# Tuning a nanobody against a bromodomain

A loop tryptophan, with its broad aromatic face, marks the site on our target, a bromodomain-containing protein. The binder is a 117-residue nanobody.

Target: MLNLLGEMECHEHAWPFLVPVNTKQFPQYRKVIKSPMDLSTIKRKLQDSSYKCKEEFAQDVRLIFSNCEEFNEDYSPVGRAGHTMRQFFELKWNQTEQ

Starting binder: QVQLVESGGGLVQSGDSLRLSCTASGRISSFPVMGWYRQAPGKRRELVADIWSGGETYYADSVKGRFTISRDNTKDTVYLQMNSLKPEDTAVYYCNAIGGIPYGYYWGKGTQVTVSS

The two are predicted to dock like this:
Amino acid sequence: MLNLLGEMECHEHAWPFLVPVNTKQFPQYRKVIKSPMDLSTIKRKLQDSSYKCKEEFAQDVRLIFSNCEEFNEDYSPVGRAGHTMRQFFELKWNQTEQ
Amino acid sequence: QVQLVESGGGLVQSGDSLRLSCTASGRISSFPVMGWYRQAPGKRRELVADIWSGGETYYADSVKGRFTISRDNTKDTVYLQMNSLKPEDTAVYYCNAIGGIPYGYYWGKGTQVTVSS
Repeated sequence: MLNLLGEMECHEHAWPFLVPVNTKQFPQYRKVIKSPMDLSTIKRKLQDSSYKCKEEFAQDVRLIFSNCEEFNEDYSPVGRAGHTMRQFFELKWNQTEQ
Repeated sequence: QVQLVESGGGLVQSGDSLRLSCTASGRISSFPVMGWYRQAPGKRRELVADIWSGGETYYADSVKGRFTISRDNTKDTVYLQMNSLKPEDTAVYYCNAIGGIPYGYYWGKGTQVTVSS
């Protein structure tokens, strides 16, 4: 889990998801997105042993990308980054599951 | 504080070419994505093209094959080469940078491009 998180953080398209969305820049964000999530929060939850199983970790990672699709147009730079990062995660996740 | 200044707009005829430039007051290497948007009268601002720090580019379907985006990090400048211009390309073109610390969207003031038939 921690190795996969590190690979995602180093991905060139990860930059929109590294830290929590800035609500000063996006004041409508919390009206649209009920459960914010980002890679820094997941890293903290891993370090705090907050996940009971790997499926809880995967749920939080997938939440990042679901939130991205809900808030951003697919063609937008951030929307495209979200699709790329989801594909990267799911490929690596399926390899780990095997 | 980053400032983005566009230049190169103007009045041209259908079929002509123009090259837009956008120069940043700060380093564009600190922005993962830079790009161009446009807004025609009565329309919403739309993405035209963007370029990522790694060189990846994206183009709206309406401009593919006609427009080319590029960046020169040593001059802190992003270019939009617009070929085979059409009246439908008439708009104010805005330079955009996304990223930075703090993370944000930064916009230029825009440059007018008018294409007459």

Every structure and change in binding here is computed, not measured. Numbering runs sequentially along each chain, without an antibody scheme. Replacements are always in the binder, and each variant is built on the best design so far, called the reference.

1. Binder Asp50 forms a salt bridge with target Arg80, while its CDR2 neighbour Trp52 lies against target His13, Trp15, Pro77 and Ala81. What does D50M+W52Y do to predicted affinity? It lowers it sharply. No reliable bound arrangement emerges, perhaps because a charge pair and a broad ring disappear together.

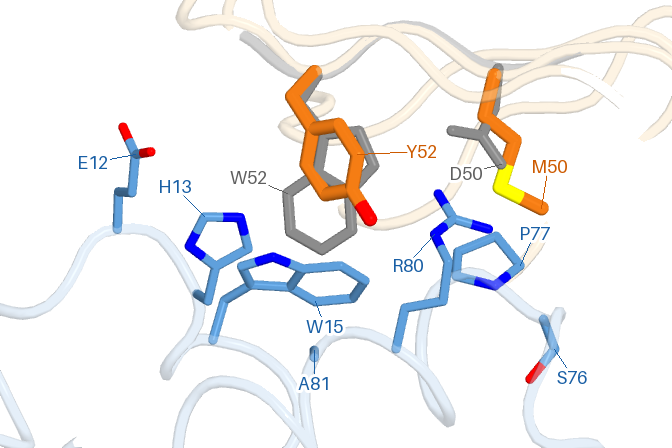
D50M+W52Y on the reference pose, with old side chains gray, new ones orange and target residues, including Trp15 and Arg80, blue. Each close-up shows one of several predicted models, with close polar atoms joined by dashes; a bond that most other predictions lack is treated as absent in the text.

2. Would D50H+I98P mature affinity, replacing that bridging aspartate and the CDR3 isoleucine that touches target Trp15 and Pro77? No, predicted affinity erodes severely. The binder's placement is uncertain; histidine lacks the negative charge, and proline may distort the base of CDR3.

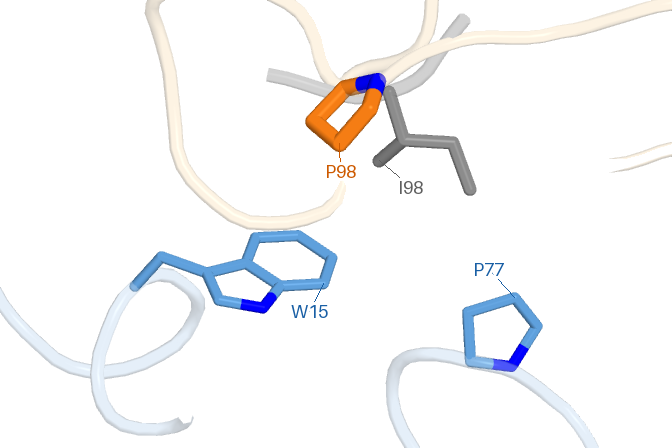
I98P beside target Trp15 and Pro77.

3. Binder Pro32, in CDR1, rests on target Trp15, and Tyr58, in CDR2, on target Arg80. Would P32L+Y58R be preferred? No, the reference is predicted to bind far better. The new contacts are unresolved, though an arginine facing Arg80 could be repelled.

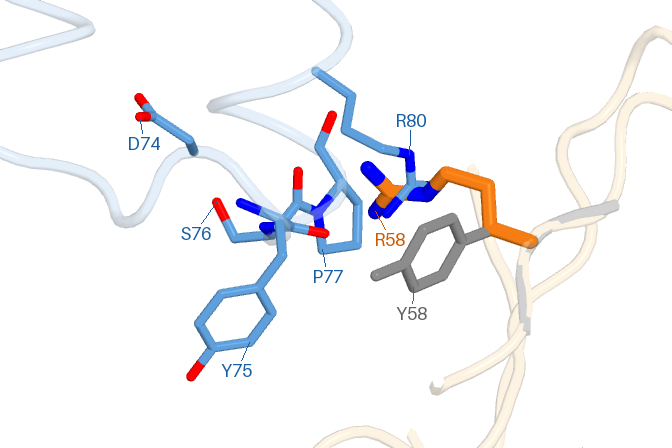
Y58R on the reference pose, near target Tyr75 and Arg80.

4. Binder Tyr103, in CDR3, touches target Trp15 and Phe26. Will P32Y+D50N+Y103F, which also alters the proline on Trp15 and the salt bridge, strengthen engagement? No, modelled binding is much weaker. There is no trustworthy structure to inspect, but asparagine keeps aspartate's shape without its charge, a plausible cost.

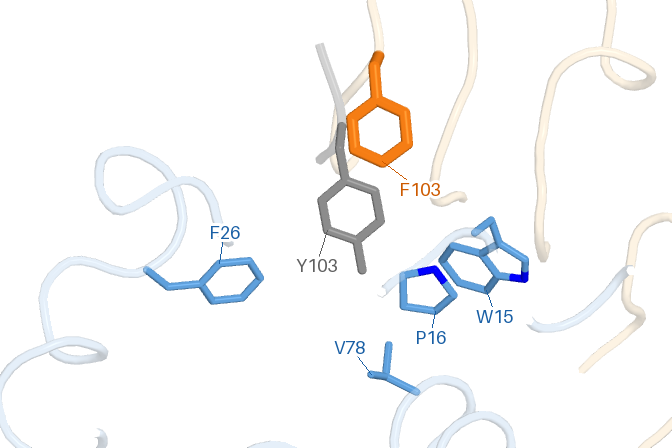
Y103F on the reference pose, near target Trp15 and Phe26.

5. How does D50Y+I98V compare, changing the partner of target Arg80 and the isoleucine on target Trp15 and Pro77? It is predicted to bind far worse. The model cannot place it confidently. Tyrosine cannot preserve the salt bridge, and the shorter valine may loosen the packing.

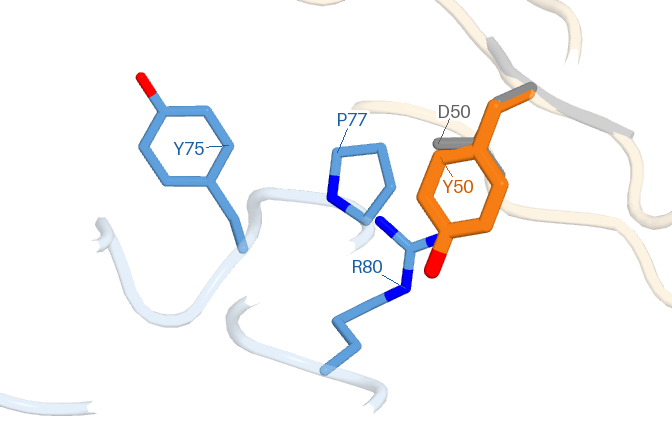
D50Y on the reference pose, near target Tyr75, Pro77 and Arg80.

6. Binder Pro32 and Trp52 both touch target Trp15, with Trp52 also covering target His13, Pro77 and Ala81. Is P32H+W52E favourable for binding? Yes, the prediction is favourable, and this becomes the reference. His32 still meets Trp15, and Glu52 hydrogen-bonds to His13. That bond may help offset Glu52's closeness to the like-charged target Glu12, and binder Tyr103's lost packing on target Trp15 and Phe26. Neither replacement can be credited alone.

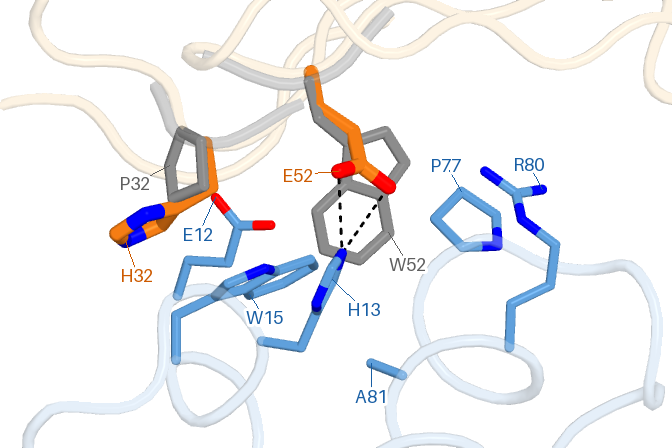
P32H+W52E beside target Glu12, His13, Trp15 and Arg80.

7. Binder His32 and Val33 lean on target Trp15, Val33 also on target Pro77, and Asp50 pairs with target Arg80. What does H32L+V33T+D50I do to affinity? Computed affinity drops steeply. No dependable pose results; losing the charge while putting a hydroxyl into a nonpolar contact could explain it.

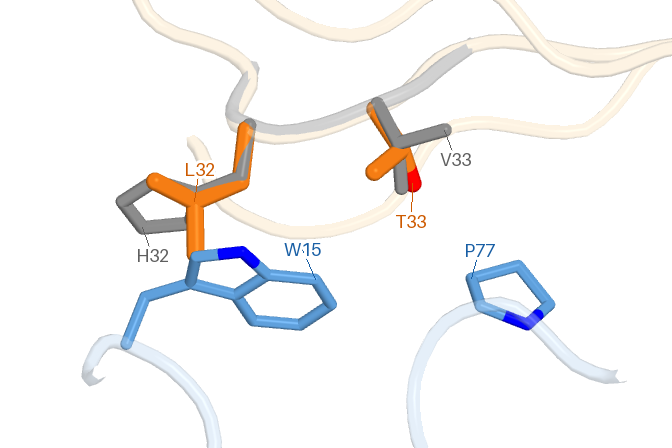
H32L+V33T on the reference pose, near target Trp15 and Pro77.

8. Binder Tyr103 now only grazes target Trp15 and Gln25, while Tyr105 sits against target Phe26. Would D50E+Y103Q+Y105D, which also lengthens the bridging acid, mature affinity? No, predicted affinity falls greatly. With the geometry unsettled, either the missing rings or glutamate's extra reach could be responsible.

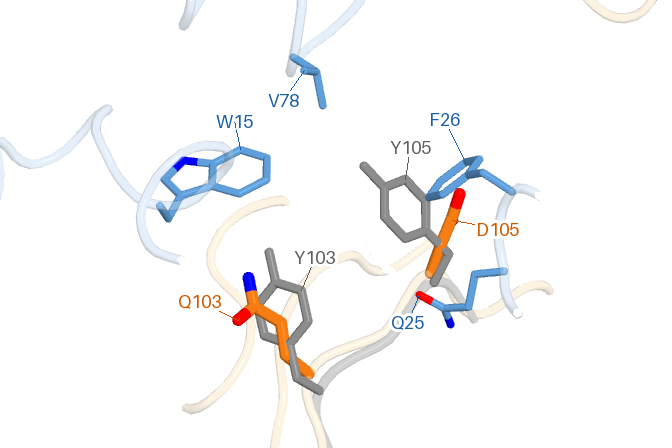
Y103Q+Y105D on the reference pose, near target Trp15, Gln25 and Phe26.

9. Would V33E+E52Y+Y105W be preferred, replacing the valine on target Trp15 and Pro77, the partner of target His13 and the ring on target Phe26? No, the prediction strongly prefers the reference. No convincing complex forms, possibly because Glu33 brings charge into a nonpolar patch.

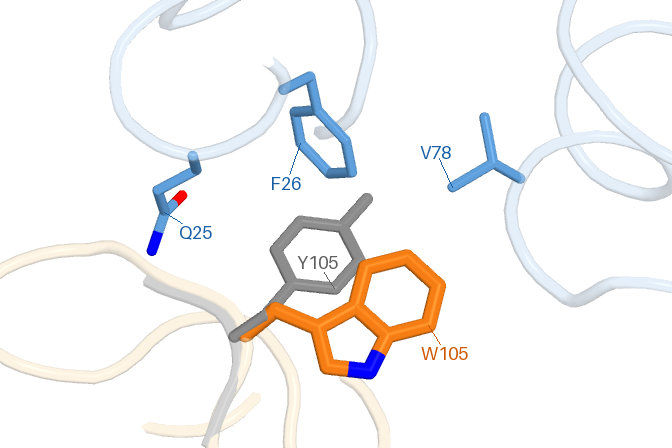
Y105W on the reference pose, near target Gln25, Phe26 and Val78.

10. Will H32N+V33F, changing both CDR1 residues on target Trp15, tighten binding? No, it is expected to be much weaker. The contacts cannot be read reliably, but phenylalanine may be too bulky for valine's place beside target Pro77.

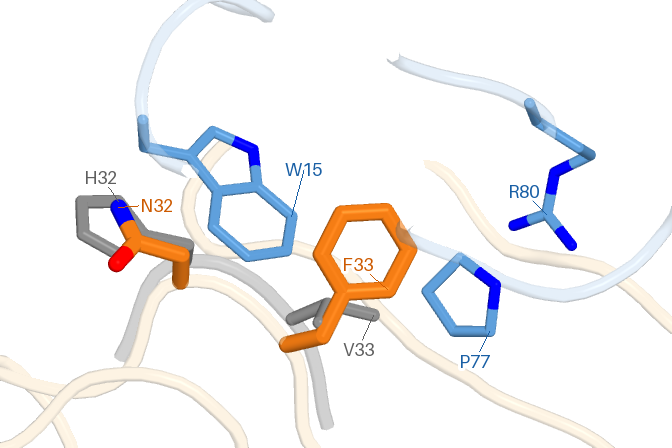
H32N+V33F beside target Trp15, Pro77 and Arg80.

11. Binder Tyr58, Ile98 and Tyr105 meet target Arg80, Trp15 and Phe26, respectively. How does the binder fare after Y58N+I98T+Y105D? Modelled binding is far worse. Its position is doubtful, and three smaller, more polar side chains probably offer too little packing surface.

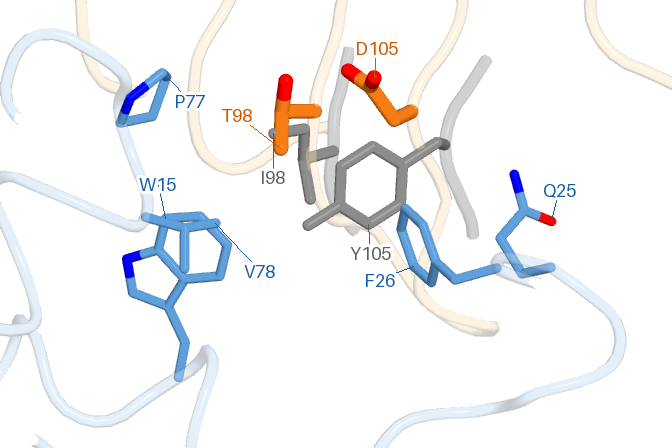
I98T+Y105D beside target Trp15, Phe26 and Pro77.

12. Binder Glu52 hydrogen-bonds to target His13, and Tyr105 contacts target Phe26. Is E52T+Y105L favourable or unfavourable? It is predicted to be unfavourable. Thr52 only brushes target Glu12 and His13, and Leu105 holds no consistent contact. Both side chains seem too short to maintain the old interactions.

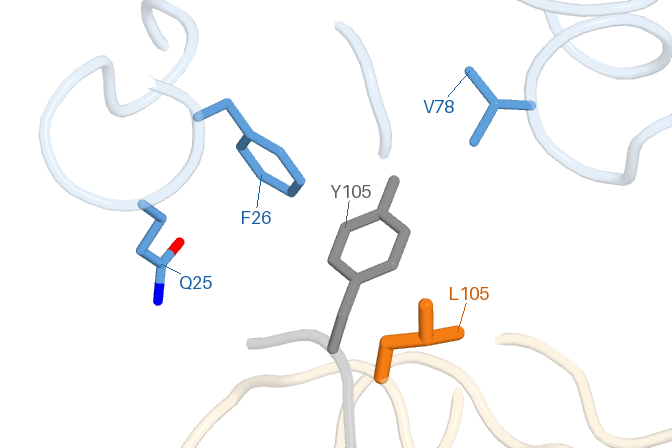
Y105L beside target Gln25, Phe26 and Val78.

13. Binder Glu56 lies near target Glu12, while His32 and Tyr105 touch target Trp15 and Phe26, respectively. What does H32Y+E56D+Y105P do to affinity? The model lowers it greatly and finds no clear pose. Aspartate retains the like charge, and proline removes an aromatic ring and may bend CDR3.

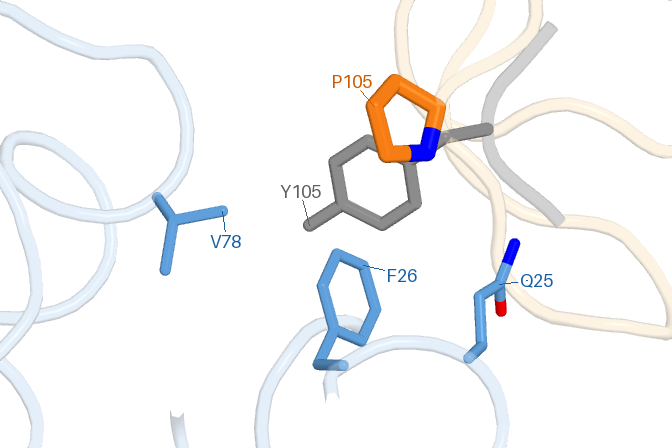
Y105P beside target Gln25, Phe26 and Val78.

14. Would H32F+Y58L+Y103N mature affinity, given that His32 rests on target Trp15, Tyr58 rests on target Arg80 and Tyr103 skims the surface? No, computed affinity erodes badly. No firm contacts explain why, though losing the ring against Arg80 is one candidate.

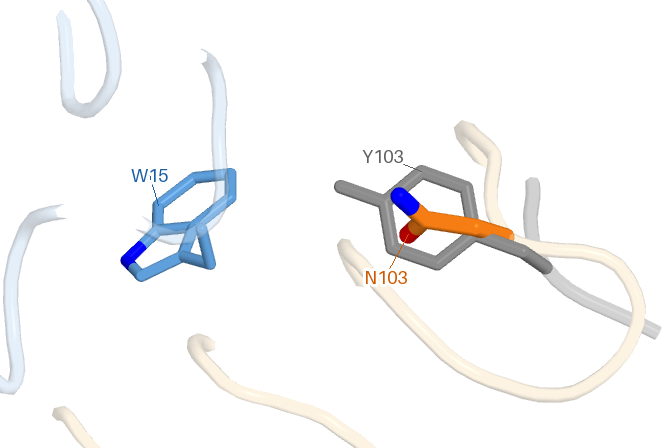
Y103N on the reference pose, near target Trp15.

15. Binder Tyr103 lightly touches target Trp15 and Gln25, Gly104 grazes that glutamine, and Tyr105 meets target Phe26. Would Y103P+G104Q+Y105F be preferred? Yes, it is predicted to bind far better and becomes the reference. Pro103 nestles against Trp15 and makes a backbone hydrogen bond to Gln25, Gln104 brushes target Asn22 and Gln25, and Phe105 keeps the Phe26 contact. The unchanged binder residues Ile101 and Pro102 now reach target Val19, with Ile101 also meeting target Leu18. Proline may shape the loop to fit this nonpolar stretch, although the three replacements are not tested separately.

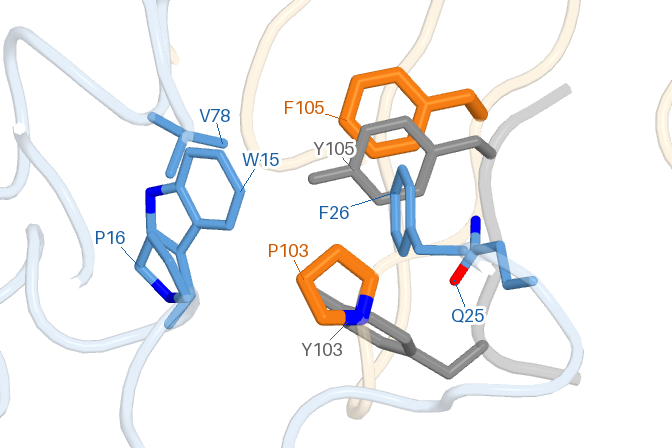
Y103P+Y105F beside target Trp15, Gln25 and Phe26.

16. Binder Asp50 pairs with target Arg80, Tyr58 touches target Tyr75 and Arg80, and Pro102 touches target Val19 and Asn22. Will D50S+Y58N+P102E engage more strongly? No, much less strongly in the model. No credible arrangement appears, plausibly because both CDR2 and CDR3 lose support.

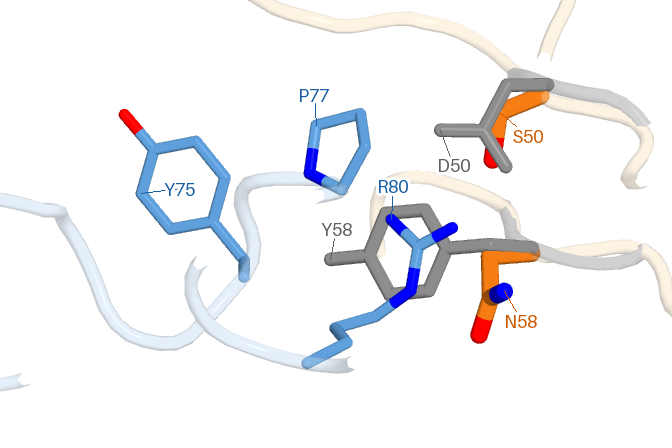
D50S+Y58N on the reference pose, near target Tyr75, Pro77 and Arg80.

17. How does V33L+D50T compare, enlarging the valine on target Trp15 and Pro77 and replacing the acid facing target Arg80? Predicted binding is far worse than the reference's. The pose is undetermined; crowding and a missing salt bridge are both possible causes.

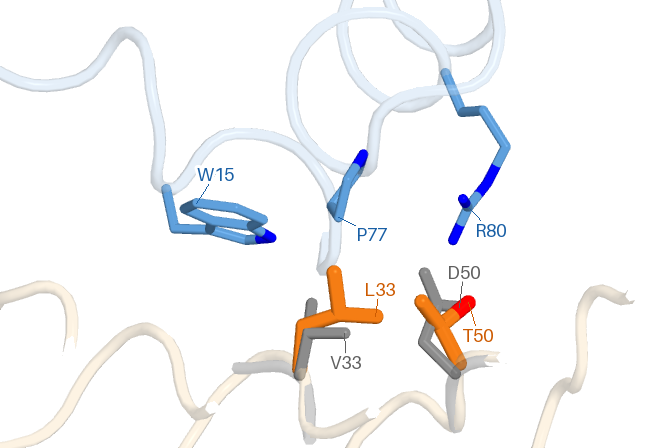
V33L+D50T on the reference pose, near target Trp15, Pro77 and Arg80.

The best design is variant 15, carrying P32H+W52E+Y103P+G104Q+Y105F. It is predicted to bind far better than the start, with a confidently modelled interface.

Final binder: QVQLVESGGGLVQSGDSLRLSCTASGRISSFHVMGWYRQAPGKRRELVADIESGGETYYADSVKGRFTISRDNTKDTVYLQMNSLKPEDTAVYYCNAIGGIPPQFYWGKGTQVTVSS

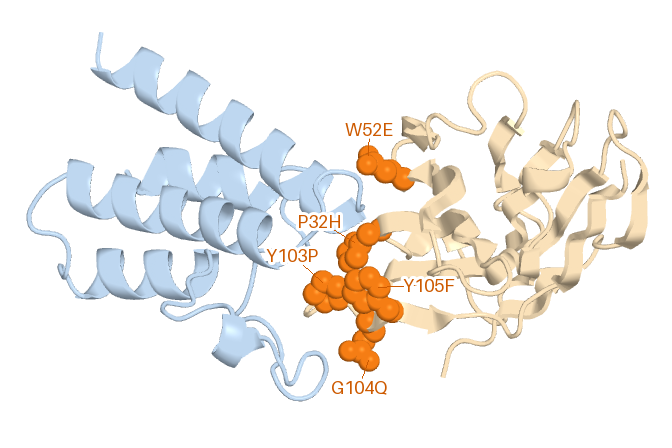
The final complex, with the target pale blue, the binder pale orange and side chains that differ from the start as orange spheres.

So what does this target want? The predictions favour close packing around target Trp15 by binder His32, Val33, Ile98 and Pro103, with the valine and isoleucine also covering target Pro77. They favour acids facing target Arg80: in the final model both Asp50 and Glu52 form salt bridges to it, and Glu52 also hydrogen-bonds to target His13. Binder Tyr58 lies against Arg80 and joins framework Leu47 on target Tyr75. In CDR3, they favour nonpolar Ile101 and Pro102 along the target's Leu18 and Val19 stretch, a backbone hydrogen bond to target Gln25, and phenylalanine or tyrosine at 105 against target Phe26.

The predictions argue against replacing binder Asp50, making Val33 larger or polar, shrinking Ile98, or removing the aromatic rings at 58 and 105. Every variant that does so fares worse, but each carries other replacements too, so these cautions rest on recurring patterns rather than isolated effects.